# Tuning a minibinder against a DUF982 protein

The surface this binder covers is a mostly helical patch on a DUF982 domain-containing protein from Rhizobiaceae, where exposed hydrophobic side chains lie among acidic and basic ones. All structures and changes in binding described here are computed, not measured.

Target sequence: MHSFWWDKSVQLELGNAGKYRDVKSTREAVECLMLRWPHQDGRALAAAKRVCLQALEGKVKTEKARRAFIKAAEEAHLSIRSQ

Starting minibinder, 94 residues: SLNELLSPKTVRRIRRLLRRARAYPPSEEARAFAESLRERASKMSPREAARQIERAVASVASLSEDPDSVPFRDAGVILRALVEAFEEAEAAAQ

Backbone model:
């Protein structure tokens, strides 16, 4: 199993208030973006889906996927804590 | 059933998106993700599964401007895995 682990995880409040999800890999990020995101619109969200899926295939570096994920979370006004 | 939890418009959209995506074999990474997702989806309630399918449809549709792209192909594999897992769970329950 190959998940493309991130050097630093991203914690974001997704769903219920006060409930943080710890995203440690590109696969986990894809799951959040595709299946758990509050709204399926926005330029940063669209870019993050493309970049993270490309990173799963090894076509883009995982750090680029992590940065795109953070930008999507900021666009959606989600609370973020990075480590 | 899936038809009872999803609108007819959504069901038609699933058929179109999966038809467009099936021409491309999935990568090893997309298959591994789909397998993991299938296992988790088999433990979901029908209502939760339908909700995740609708979100996946929206994601695949947002990538359909470039249907020959890796992101569209992989998103389509993910959508297919969710739909198939739900249908298999319904069949097993009968």
């Amino acid at each position: 199993m190959h998940s493309f682990w991130w050097d630093k995880s991203v914690q974001l409040e997704l769903g219920n208030a006060g409930k943080y999800r710890d995203v440690k890999s590109t696969r986990e990020a894809v799951e959040c973006l595709m299946l758990r995101w509050p709204h399926q619109d926005g330029r940063a969200l669209a870019a993050a889906k493309r970049v993270c899926l490309q990173a799963l295939e090894g076509k883009v570096k995982t750090e680029k996927a992590r940065r795109a994920f953070i930008k999507a979370a900021e666009e959606a006004h989600l609370s973020i804590r990075s480590q | 059933s899936l038809n009872e939890l999803l609108s007819p418009k959504t069901v038609r959209r699933i058929r179109r998106l999966l038809r467009r995506a099936r021409a491309y074999p999935p990568s090893e990474e997309a298959r591994a993700f789909a397998e993991s997702l299938r296992e988790r989806a088999s433990k979901m309630s029908p209502r939760e599964a339908a909700r995740q399918i609708e979100r996946a449809v929206a994601s695949v549709a947002s990538l359909s401007e470039d249907p020959d792209s890796v992101p569209f192909r992989d998103a389509g594999v993910i959508l297919r895995a969710l739909v198939e897992a739900f249908e298999e769970a319904e069949a097993a329950a009968q």

Binder helix 2 rests against target F4, R27, V30, E31, L35 and L56. Helix 3 covers target M34, L35, Q40, K49 and R50, while helix 4 meets target M34, R50, L53, Q54 and E57. Each variant is built on and compared with the template, meaning the best design so far.

## D74→A

Following D74→A, the binder is predicted to bind more strongly. The aspartate on helix 4 sits against target E57, putting like charges together. Alanine keeps that packing and also touches target L53, so relief of repulsion is a likely explanation. Elsewhere, binder S59 gains a hydrogen bond to target K49, while binder L37 and A58 lose their packing. The variant becomes the template.

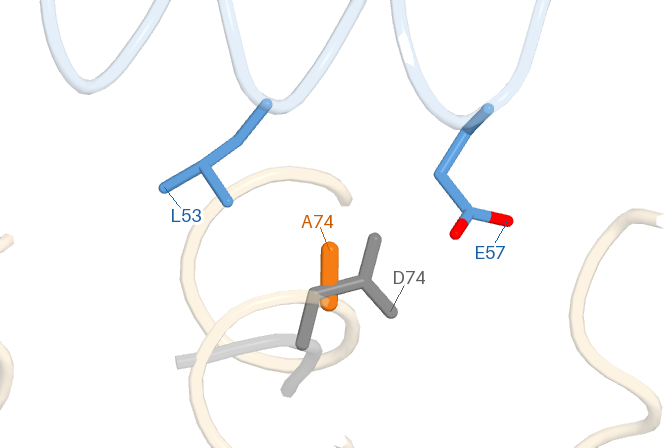
D74→A beside target L53 and E57, with the old side chain gray, the new one orange and target residues blue. Throughout, dashed lines are the polar contacts of just the one model drawn; the text follows the consensus of the predictions, so the two can differ.

## A58→R

Set against the template, A58→R shows superior predicted binding. The alanine on helix 3 has no consistent partner, and arginine only grazes target Q40, while binder F33 loses contact with target E31. These contacts don't explain the gain. R58 is carried forward with A74.

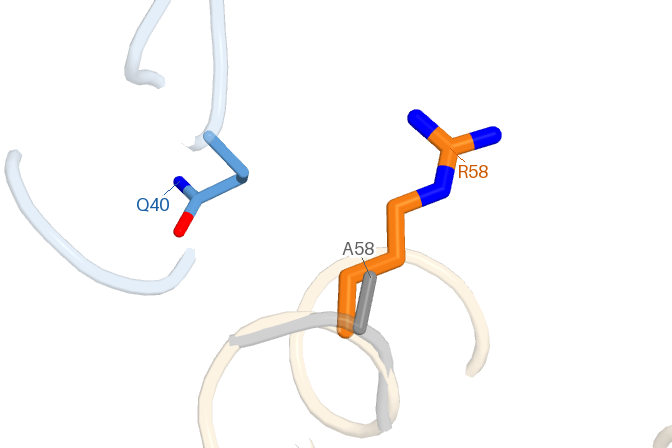
A58→R beside target Q40.

## P71→A

Modelled binding after P71→A is on par with the template's. The proline on helix 4 lies against target R50, L53 and Q54. Alanine keeps the first two, but both it and binder V70 lose target Q54, which suggests that contact matters little. The template retains proline.

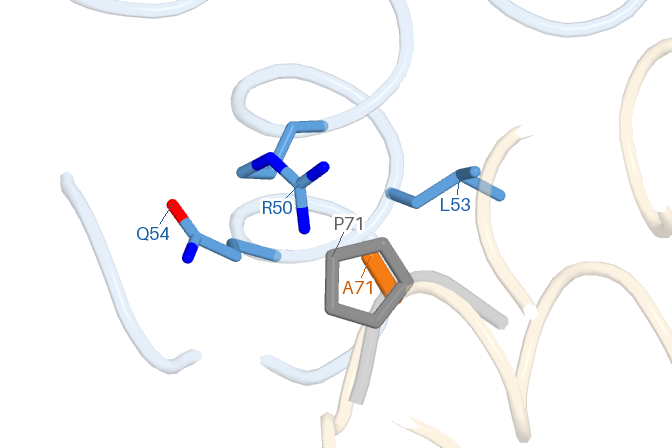
P71→A with target R50, L53 and Q54.

## L37→F + S59→D

With L37→F + S59→D, the binder is expected to bind far more weakly. In the template, L37 on helix 2 brushes target E31, and S59 on helix 3 sits against target M34 and hydrogen-bonds to target Q40. The variant has no reliable modelled placement. Burying a carboxylate beside methionine could be costly, but so could the larger ring at 37. Neither mutation is kept.

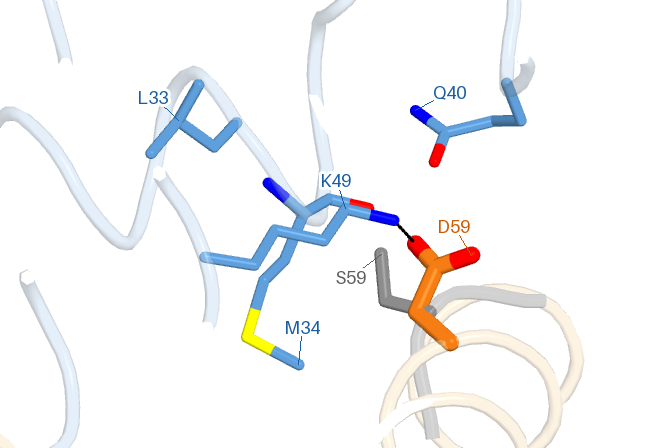
S59→D with target L33, M34, Q40 and K49.

## R55→D + A75→R

R55→D + A75→R proves far inferior to the template in predicted binding. Binder R55 on helix 3 normally lies along target L35, and A75 on helix 4 against target M34. No dependable complex emerges to show new contacts. Aspartate may lack the reach to cover the leucine, or arginine may crowd the methionine. The template stands.

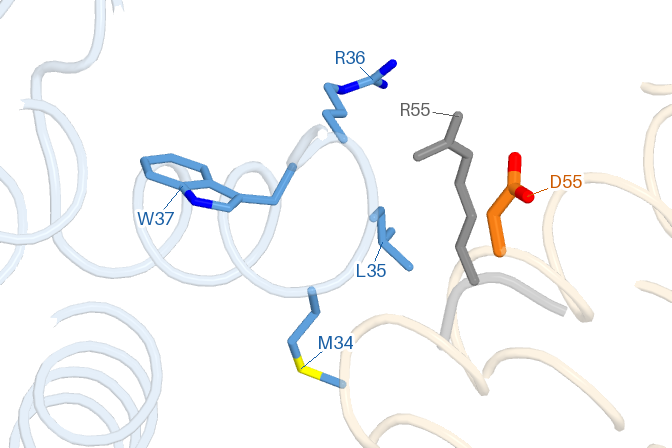
R55→D overlaid on the template's pose, with target M34, L35, R36 and W37.

## A32→W

Computed binding after A32→W is worse than the template's. Alanine and tryptophan alike only skim target R27 from helix 2, so the large ring adds little interface. Binder F33 regains target E31, and the contacts leave the decline unexplained. Alanine stays.

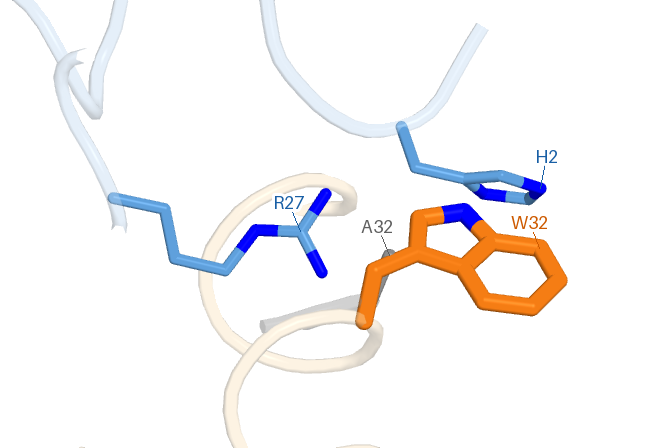
A32→W with target H2 and R27.

## A30→I + A74→I

Following A30→I + A74→I, the binder is predicted to hold the target far more weakly. In the template, A30 on helix 2 touches target L56, and A74 on helix 4 sits against target L53 and E57. The variant's position is too uncertain to assign new contacts. Isoleucine branches close to the backbone and may crowd either site, but the two effects can't be separated. Both alanines stay.

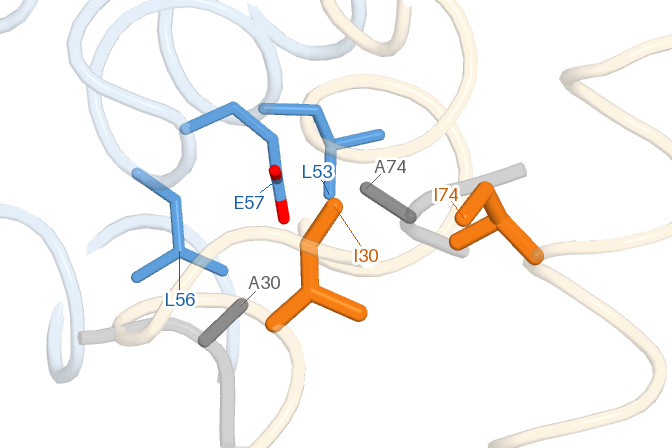
A30→I + A74→I overlaid on the template's pose, with target L53, L56 and E57.

## R40→E

Compared with the template, R40→E has inferior predicted binding. The arginine on helix 2 forms a salt bridge with target E31, and glutamate replaces that attraction with neighbouring negative charges, the probable cause. Binder F33 picks up target E31 but loses target L56. Binder E29 also loses its salt bridge to target R27, and binder L82 its contact with target L35. R40 is retained.

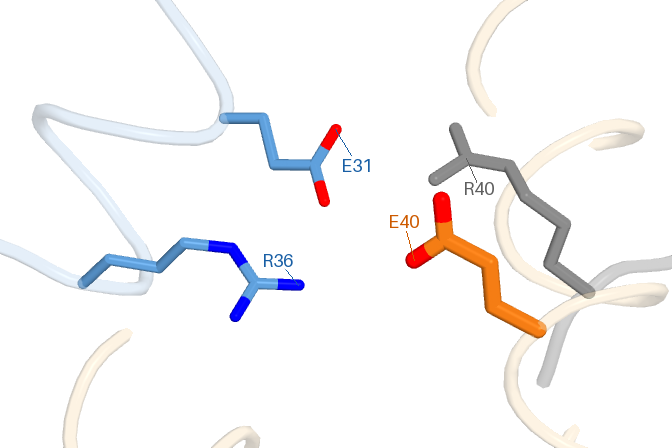
R40→E with target E31 and R36.

## E29→L + A32→G

Modelled binding after E29→L + A32→G is far worse than the template's. E29 on helix 2 contacts target F4 and pairs with the charge of target R27, whereas leucine rests on target L56. Glycine, like alanine, hardly reaches target R27. The binder shifts, losing contacts with target M34, L35 and K49. The missing salt bridge and glycine's tendency to loosen helices are both plausible causes, and the pair is dropped.

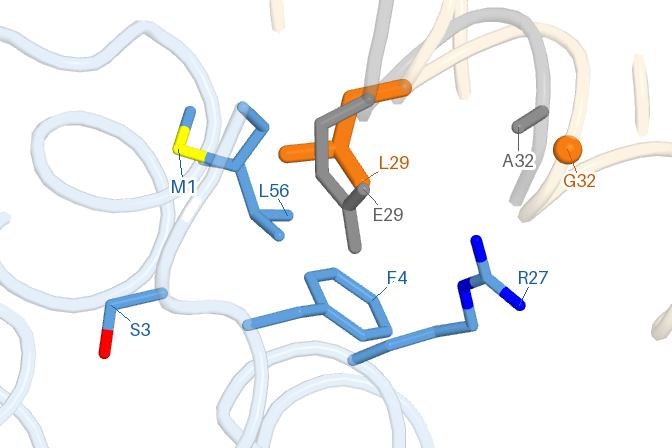
E29→L + A32→G with target residues including F4, R27 and L56.

## R55→N + L63→I

After R55→N + L63→I, both on helix 3, the binder is predicted to bind much more weakly. Asparagine still touches target L35 and adds a hydrogen bond to its backbone. Isoleucine, however, only brushes target K49, R50 and L53, where leucine packs against R50. Binder S27, E29 and L82 lose interactions with target E57, R27 and L35, respectively. Looser packing may outweigh the new hydrogen bond, though neither mutation is tested alone. Both are discarded.

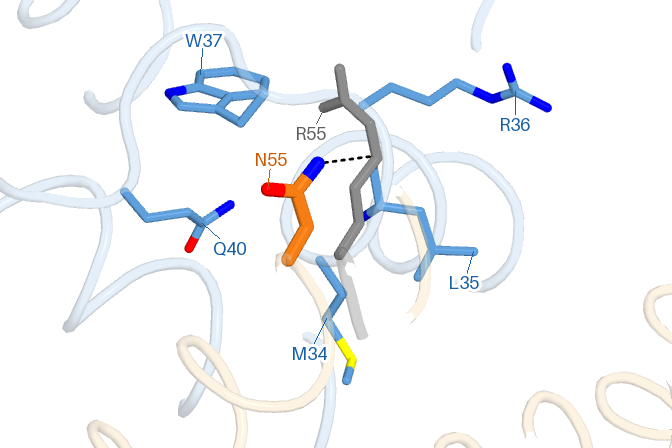
R55→N with target M34, L35, R36, W37 and Q40.

## A30→F

With A30→F, the binder is expected to bind far more weakly. The alanine on helix 2 tucks against target L56, and with phenylalanine the binder cannot be placed with confidence. A rigid aromatic ring probably doesn't fit this space, even beside a hydrophobic partner. The template is unchanged.

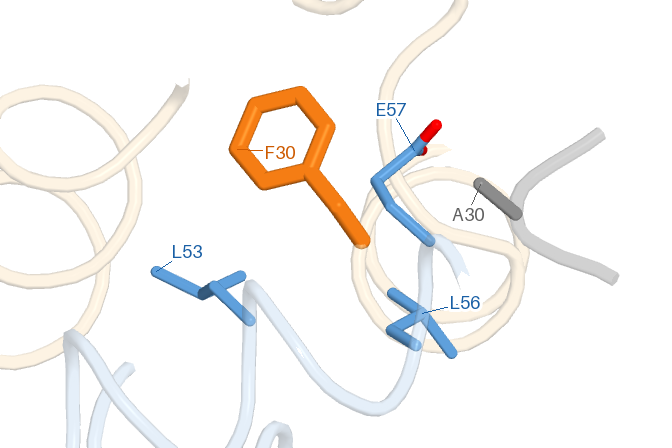
A30→F overlaid on the template's pose, with target L53, L56 and E57.

## E29→F + A56→R

Against the template, E29→F + A56→R is far inferior in computed binding. Phenylalanine cannot reproduce the salt bridge from binder E29 to target R27. Arginine brings a long, charged chain to a helix 3 site where alanine just reaches target M34 and L35. Either could be responsible, and the modelled complex is too uncertain to say more. Neither is carried forward.

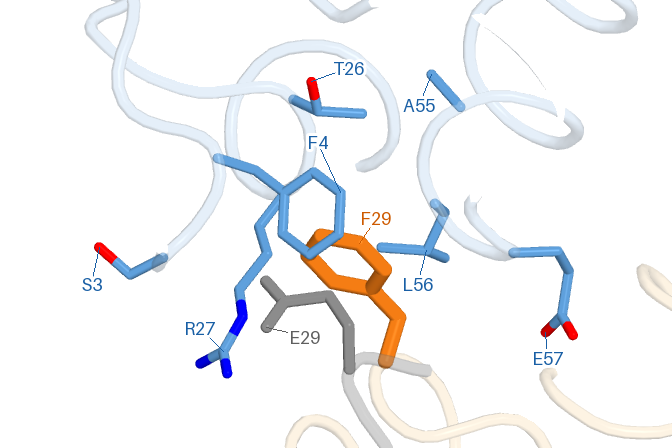
E29→F overlaid on the template's pose, with target residues including F4, R27 and L56.

## P71→W

Binding after P71→W is predicted to be much worse than the template's. Proline fits against target R50, L53 and Q54, while tryptophan yields no trustworthy bound arrangement. Since alanine is tolerated here, excess bulk is a likelier cause than the loss of proline itself. P71 stays.

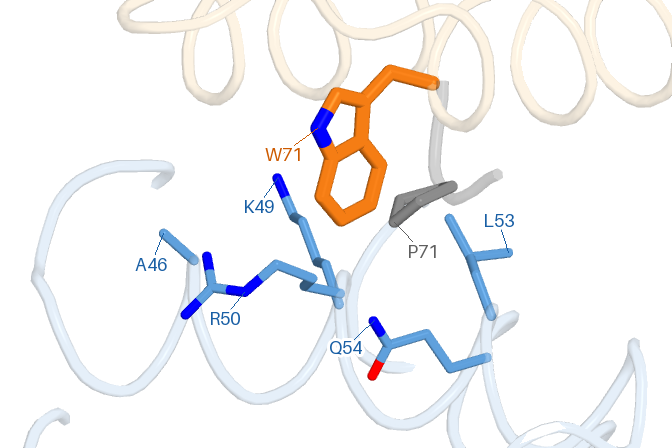
P71→W with target A46, K49, R50, L53 and Q54.

## A30→M + S62→E

Following A30→M + S62→E, the binder is predicted to bind more strongly. Methionine keeps alanine's contact with target L56 and extends to target E57, perhaps because its flexible chain adapts where phenylalanine cannot. On helix 3, glutamate turns serine's hydrogen bond with target K49 into a salt bridge.

Binder F33 and L37 now pack against target E31. In exchange, target E57 loses its contact with binder A74 and a backbone hydrogen bond from binder S27, and binder A75 leaves target M34. The credit can't be divided between the mutations, and both enter the template.

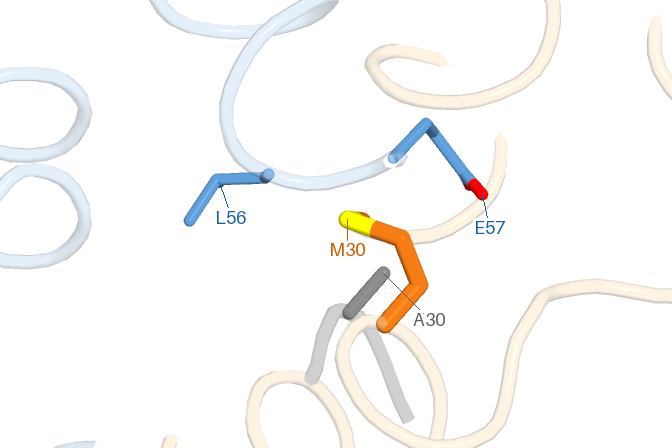
A30→M with target L56 and E57.

## L63→D + A74→V

Set against this new template, L63→D + A74→V has far inferior predicted binding. Binder L63 rests on target R50 and binder A74 on target L53, but the variant finds no convincing position. Although aspartate might pair with arginine, it gives up leucine's nonpolar surface. Valine may also be awkward at 74, since it branches close to the helix backbone. Neither is kept.

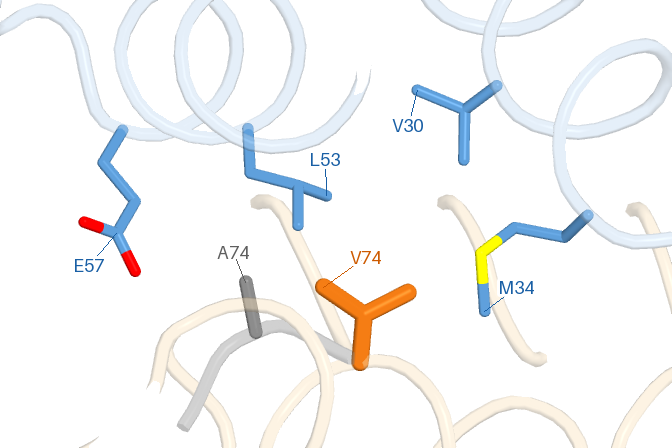
A74→V with target V30, M34, L53 and E57.

## F33→L + Q52→A

Modelled binding after F33→L + Q52→A is far worse than the template's. F33 on helix 2 spans target R27, V30, E31 and L56, and Q52 on helix 3 covers target L35. Both replacements are smaller, so lost packing is a reasonable guess, though there is no reliable complex to check it against. The template stands.

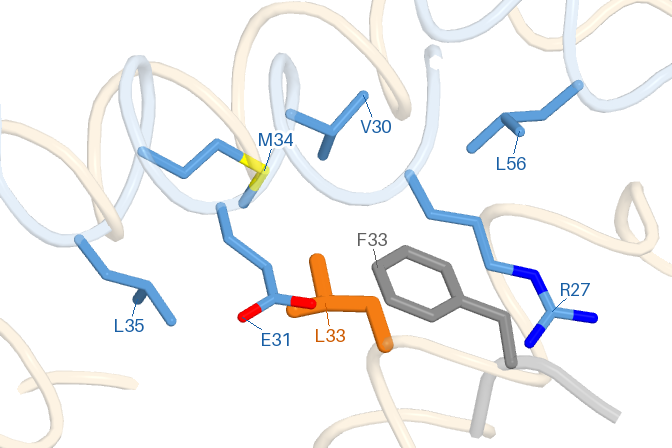
F33→L overlaid on the template's pose, with target R27, V30, E31, M34, L35 and L56.

## The resulting design: A30→M + A58→R + S62→E + D74→A

The best design carries these four mutations, and its predicted binding is far better than that of the starting binder.

Final sequence: SLNELLSPKTVRRIRRLLRRARAYPPSEEMRAFAESLRERASKMSPREAARQIERAVRSVAELSEDPDSVPFRAAGVILRALVEAFEEAEAAAQ

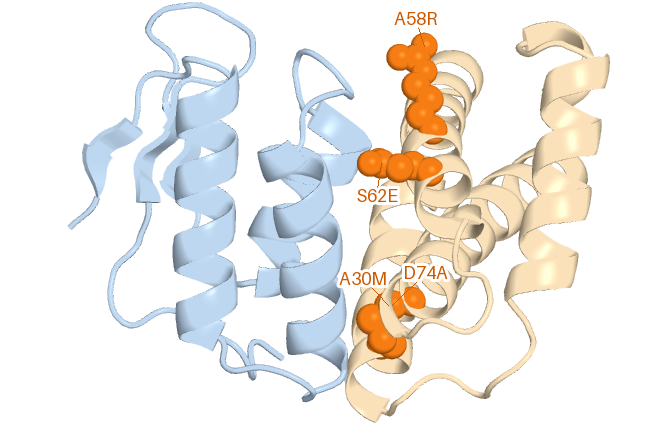
The final complex, with the target pale blue, the binder pale orange and side chains that differ from the start as orange spheres.

## What this target wants from a binder

The predictions favor close nonpolar packing flanked by complementary charges. In the best model, binder M30 and F33 cover target L56, binder I78 covers target M34, and binder L63, P71 and A74 lie along target R50 and L53. The long polar chains of binder Q52 and R55 cover target L35, while the small binder S59 fits against target M34 and hydrogen-bonds to target K49.

For charge, they favor acidic residues at binder 29 and 62, facing target R27 and K49, and a basic one at binder 40, facing target E31. Arginine is also preferred to alanine at binder 58, for unclear reasons. Support for M30 and E62 applies to the pair.

The clearest things to avoid are acids at binder 40 or 74, next to target glutamates, and large aromatics at binder 30, 32 or 71. Branched side chains at binder 74 and replacements of binder E29, F33, R55, S59 or L63 also accompany large predicted losses, but always alongside another mutation, so those warnings are less certain.